Scientist: A tryptophan on a helix, beside a beta strand rich in aromatic residues, marks this site on an IclR-ED domain-containing protein from Isosphaeraceae.

The target sequence is: MRLASGKDDTPAKNAASEWSEIRRRMEELGVGRFWVEGEFGGPVTFRCVVPVIGDRAVSQHFEAEGQDLVSAAQDALRRIALWRATEPAS

The starting nanobody is: QVQLVESGGGLVQAGDSLTLSCAASGRTYIPLSMGWFRQHPGKEREFVASIDLLDGSTYYADSVKGRFTISRDDVKNMVYLQMNSLKPEDTAVYYCAALVTMEGPLREGNADYWGQGTQVTVSS

Folding the sequences together gives this model.
Amino acid sequence: MRLASGKDDTPAKNAASEWSEIRRRMEELGVGRFWVEGEFGGPVTFRCVVPVIGDRAVSQHFEAEGQDLVSAAQDALRRIALWRATEPAS
Amino acid sequence: QVQLVESGGGLVQAGDSLTLSCAASGRTYIPLSMGWFRQHPGKEREFVASIDLLDGSTYYADSVKGRFTISRDDVKNMVYLQMNSLKPEDTAVYYCAALVTMEGPLREGNADYWGQGTQVTVSS
């Protein structure tokens, strides 16, 4: 059944809960410091650094643009996860 | 660069209420957390309250819980400190602080920007 008929959502401010999940994922992925560039309410760039596994003296920089902060952060986290999964095999 | 401008300080009587405001402005960086610290004469600056601008979480020092409320207006880039039931012990210079590079929660040692401070004096 592809077409769901019920819409039982209560309107809610989900950005706070989405951001709480983003923070948990950042901890799991080993994200160090992060910052956001842009204008509030407009497009932004999320930037962060992630220490390289096995060499904490080296960090990899990740960034992603988005129309809002949650989208930008989620895109950056997807790039980090892909990078972790595609690190050279030993 | 981020600039922080406090307003709303003044002289009040014990038991009164007062609202402090902090306007954030500047280019490039979006503050990720903002908060208030205070400095009593001859003492180190101490934490009062903060708000995480990403998820809306608020944090308070034990000495102000139940009396002070931190809030925000994201459209105006304003953070407010509503201070109720003021006591002479609340007399201090109150500073707004902002965190733009996040590695942990806002603390005195990691704040990236500070305001000039606004005096609050509570007479008995």

Colleague: Every structure and binding outcome here comes from a prediction model, not from measurement.

Scientist: What does L54I+M102E, in the nanobody's CDR2 and CDR3 loops, do?

Colleague: The predicted effect is negative. I54 keeps leucine's contacts with target W19, F34 and L69 and adds F40. E102 loses methionine's packing and backbone hydrogen bond with target F34, which bonds to binder T101 instead. Neither mutation is kept.

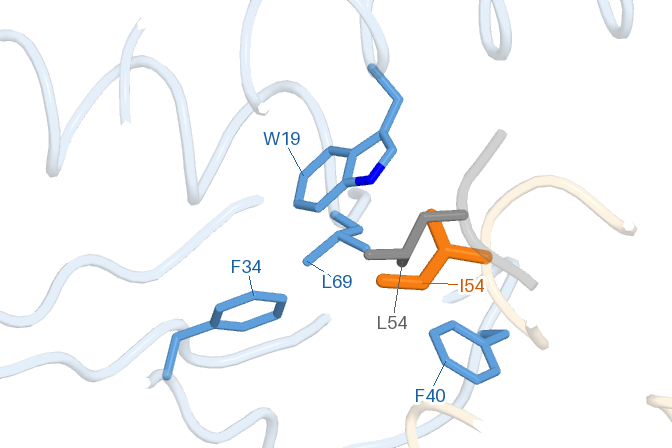
L54I, old side chain gray and new orange, with target W19, F34, F40 and L69 in blue. Only one of the repeated predictions is pictured each time, with dashes for its possible hydrogen bonds; only those that persist from model to model count as bonds in the text.

Scientist: And L32M+D52Y, in CDR1 and CDR2?

Colleague: That mutant is far less likely to bind, by the model. M32 still lies against target F34 and V36, while tyrosine gives up aspartate's salt bridge to target R23. Either mutation could be responsible.

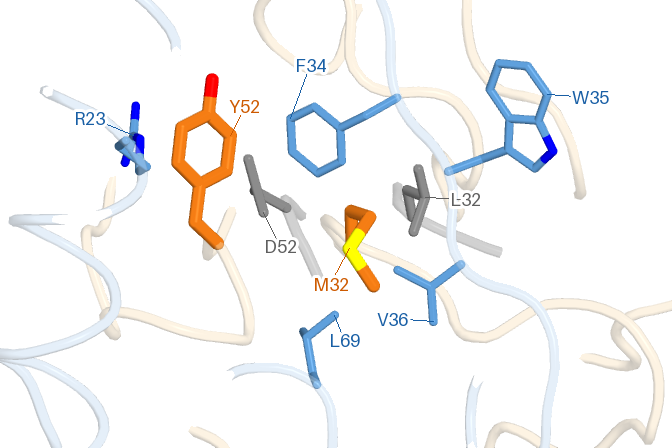
L32M+D52Y beside target R23, F34 and V36.

Scientist: What about T28K+Y29K in CDR1?

Colleague: The predicted effect is neutral, so the parent sequence stays. Packing against target W35 and E37 gives way to a possibly compensating salt bridge from K29 to E37. The backbone bond to target G38 survives.

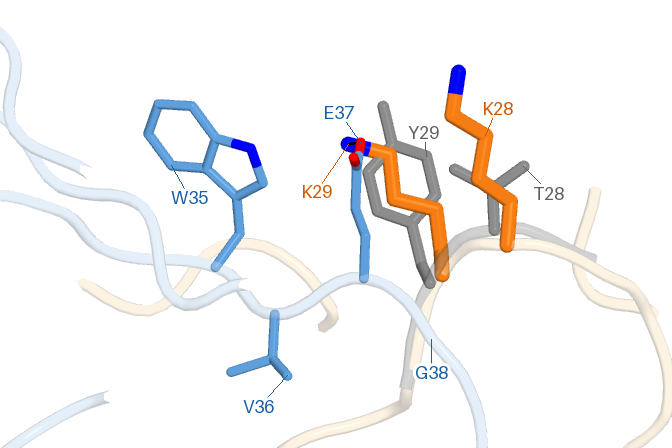
T28K+Y29K with target W35, E37 and G38.

Scientist: Further along that loop, I30F+L32G?

Colleague: Strongly negative: the model finds no reliable placement. In the parent sequence, I30 nestles among target V36, G38, E39 and F40, and L32 covers F34 and V36. Enlarging one side chain and removing the other plausibly spoils that hydrophobic fit.

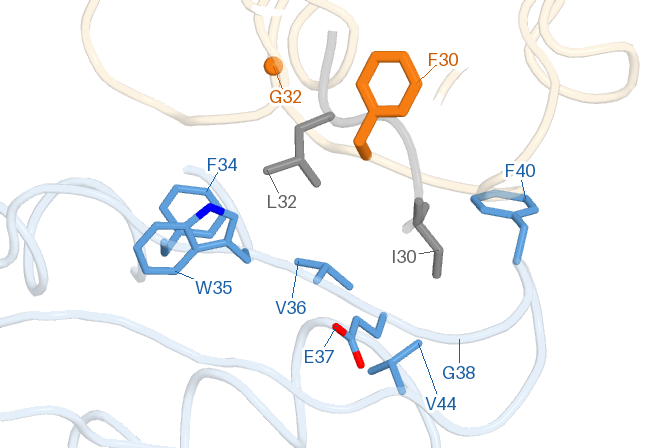
I30F+L32G near target F34, V36 and F40.

Scientist: How does D55Y in CDR2 fare?

Colleague: It is less likely to bind, by the model. Aspartate touches target A16, whereas tyrosine leans on W19 and R23. Bulk may be unwelcome beside this helix.

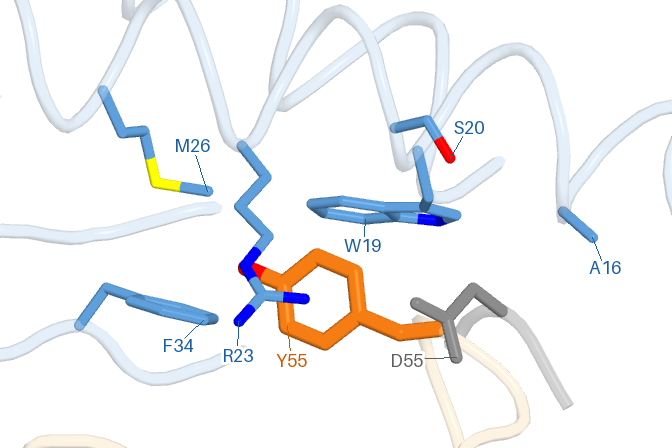
D55Y with target A16, W19 and R23.

Scientist: And L32A+L54S?

Colleague: The predicted effect is sharply negative, with no trustworthy pose. Both leucines touch target F34 in the parent sequence, and such small replacements probably cannot cover the hydrophobic surface around it.

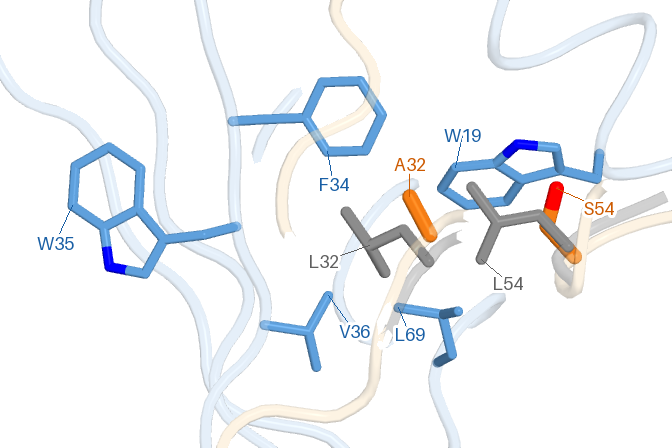
L32A+L54S overlaid on the parent's pose, with target W19, F34, V36 and L69.

Scientist: What does I30D do alone?

Colleague: Modelled binding becomes far less likely, and the placement is uncertain. Burying a carboxylate where isoleucine meets target V36 and F40 would presumably be costly.

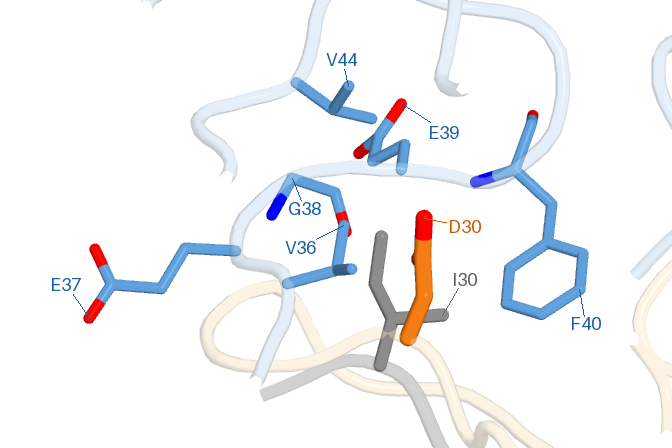
I30D near target V36, E39 and F40.

Scientist: How about Y29D+I30W?

Colleague: The prediction is negative. W30 keeps the backbone bond to target V36 and reaches V44 and L69, but binder L54 loses L69. D29 abandons tyrosine's packing on target W35 and E37, and E37 may repel its charge.

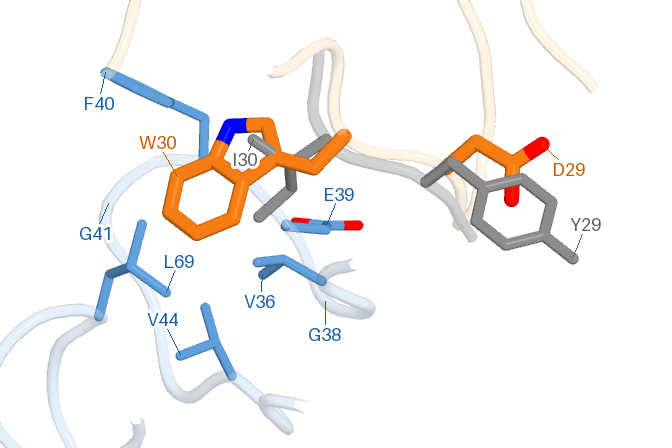
Y29D+I30W with target V36, F40, V44 and L69.

Scientist: And L32I?

Colleague: Less likely to bind, by the model. Isoleucine retains target F34 but loses V36. Since it is about as hydrophobic as leucine, side-chain shape seems to matter here.

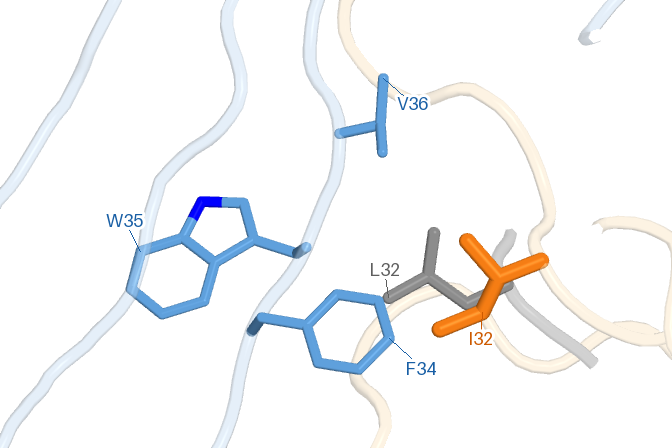
L32I beside target F34, W35 and V36.

Scientist: What happens with L54V+L99D?

Colleague: A large negative effect is predicted. The shorter V54 keeps target W19 and L69 but loses F34, and binder D52 loses its salt bridge. Position 99 has no stable target contact before or after, so any harm there may come through CDR3's shape.

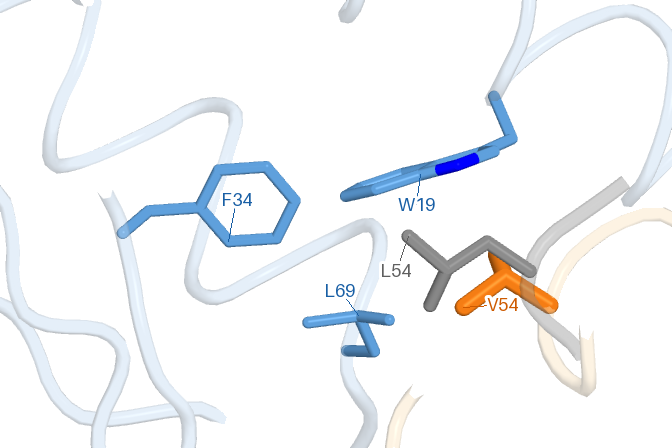
L54V with target W19, F34 and L69.

Scientist: What about D55G?

Colleague: The predicted effect is positive, and this mutant becomes the parent sequence. Glycine drops the contact with target A16, while binder R27, L53 and L54 gain target E39, W19 and A15, respectively. Removing the side chain may let CDR2 settle against the helix. Binder I30 loses target G38, L32 loses V36, and D52 loses its bridge to R23, so those contacts appear dispensable.

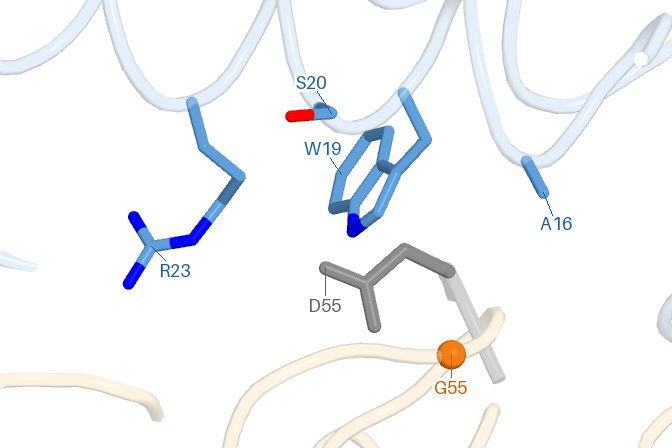
D55G beside target A16, W19 and R23.

Scientist: On that background, Y29F+L54I?

Colleague: Much less likely to bind, by the model. F29 preserves the contacts with target W35 and E37. L54 now meets target A15, A16, W19 and F40, whereas I54 meets only W19 and L69. That suggests position 54 is responsible, without isolating it.

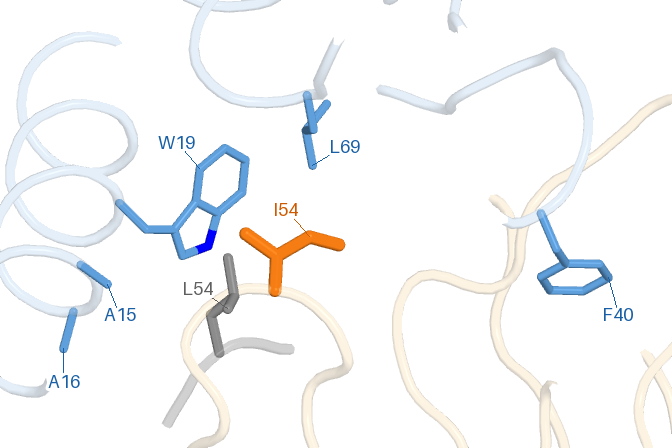
L54I among target A15, A16, W19, F40 and L69.

Scientist: And I30L+L54S?

Colleague: The predicted effect is strongly negative. L30 holds target V36 and F40 but loses E39, while serine only grazes target A16 and W19. It is probably too small and polar to replace leucine.

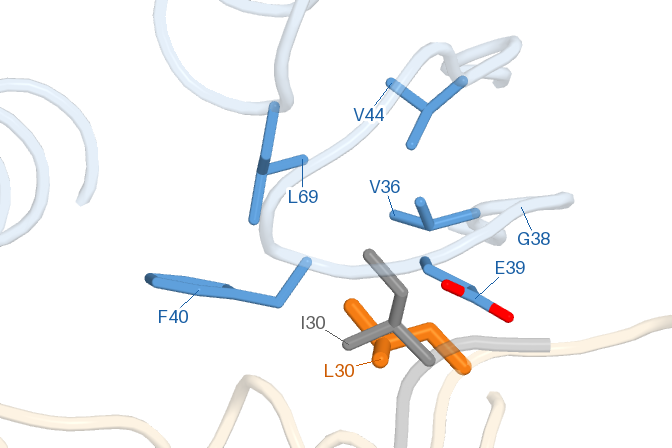
I30L with target V36, E39 and F40.

Scientist: How does Y29R+L54I do?

Colleague: By the model, binding is far less likely. R29 keeps target W35 but loses E37, despite their opposite charges. I54 again loses target A15 and A16, hinting that branching near the backbone suits this spot poorly.

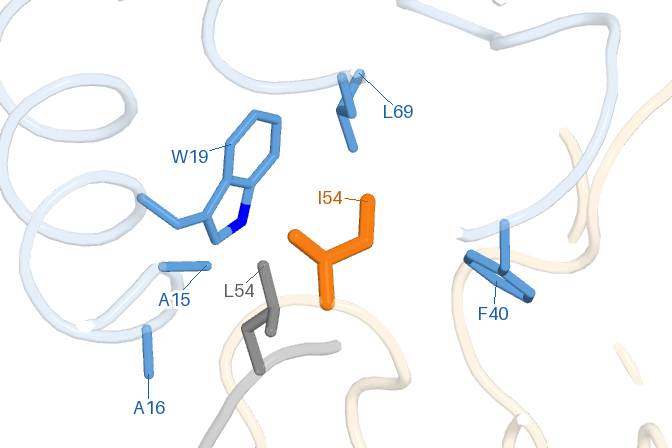
L54I near target A15, A16, W19, F40 and L69.

Scientist: What about R27L+L54F, in CDR1 and CDR2?

Colleague: It is more likely to bind, by the model, and both mutations join the parent sequence. L27 gives up arginine's contact with target E39. F54 keeps target A15, A16, W19 and F40, while binder Y29 gains target V36 and binder L53 gains F40. A ring may fill this aromatic patch better, though neither mutation can be credited alone.

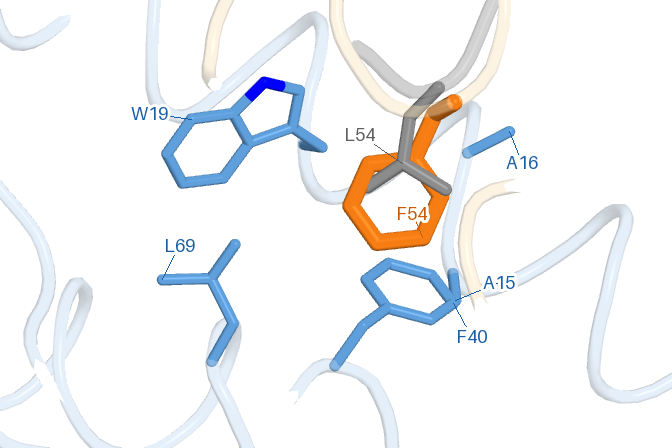
L54F among target A15, A16, W19 and F40.

Scientist: And L32F+F54V?

Colleague: The prediction is heavily negative, and no dependable pose emerges. F32 might crowd target F34, where leucine fits, and valine might leave a gap beside target W19.

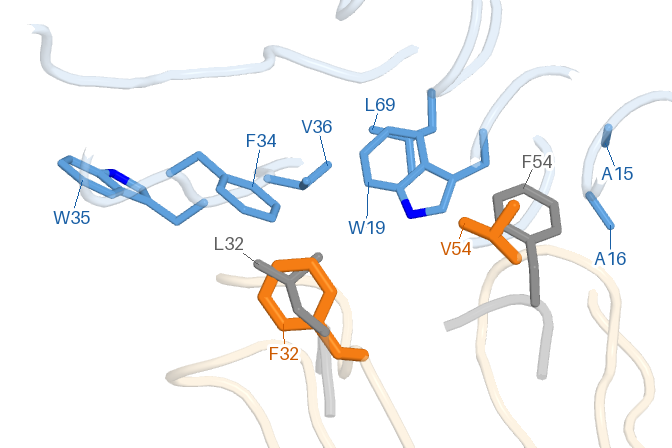
L32F+F54V near target A16, W19, F34 and V36.

Scientist: In CDR3, what does T101R do?

Colleague: Its predicted effect is negative. Threonine rests against target R33, while arginine only brushes it, perhaps because like charges repel. Binder E103 trades target R33 for F34 and a salt bridge to R23, and binder M102 loses its packing and backbone bond with F34.

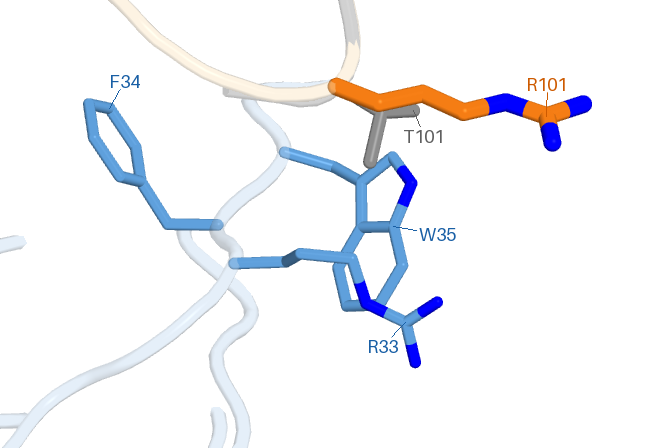
T101R beside target R33, F34 and W35.

Scientist: How about L32T+L53I?

Colleague: The model makes it less likely to bind. T32 still touches target F34, and I53 adds target W19 to F40, so the contacts do not explain the decline.

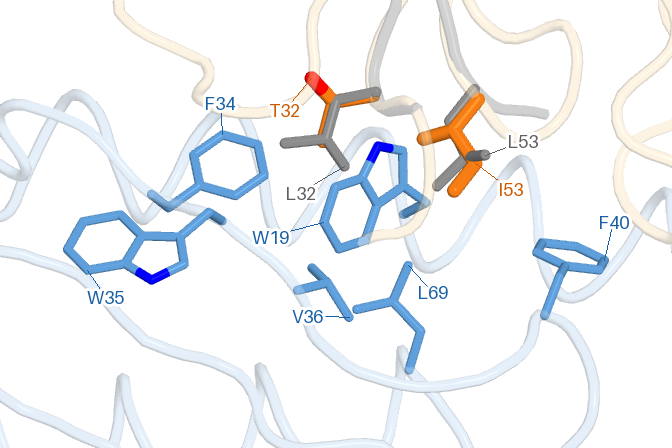
L32T+L53I with target W19, F34 and F40.

Scientist: Which design is best overall?

Colleague: R27L+L54F+D55G, which has a confidently modelled interface and is predicted more likely to bind than the start: QVQLVESGGGLVQAGDSLTLSCAASGLTYIPLSMGWFRQHPGKEREFVASIDLFGGSTYYADSVKGRFTISRDDVKNMVYLQMNSLKPEDTAVYYCAALVTMEGPLREGNADYWGQGTQVTVSS

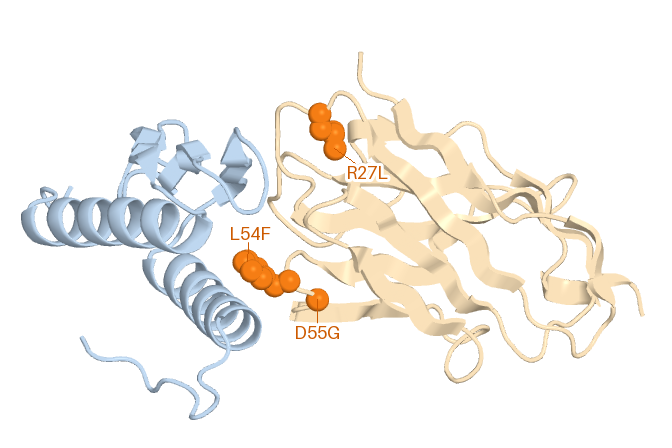
The final complex, target pale blue and binder pale orange, with side chains changed from the start as orange spheres.

Scientist: So what does this target want from a binder?

Colleague: The predictions favor backbone hydrogen bonds flanked by hydrophobic packing. Binder T28, I30 and M102 bond to target G38, V36 and F34, respectively. Around those bonds, they favor isoleucine at 30 against target V36 and F40, leucine at 32 against F34, and threonine over arginine at 101 beside R33. Binder Y29 covers target W35 and E37, though lysine is tolerated together with T28K.

In CDR2, they favor glycine at 55 and leucine or, alongside R27L, phenylalanine at 54, facing target A15, A16, W19 and F40. They disfavor aspartate at 30, isoleucine at 32 and tyrosine at 55. Other replacements at 32, and small or beta-branched residues at 54, also look worth avoiding, though that evidence comes only from paired mutations.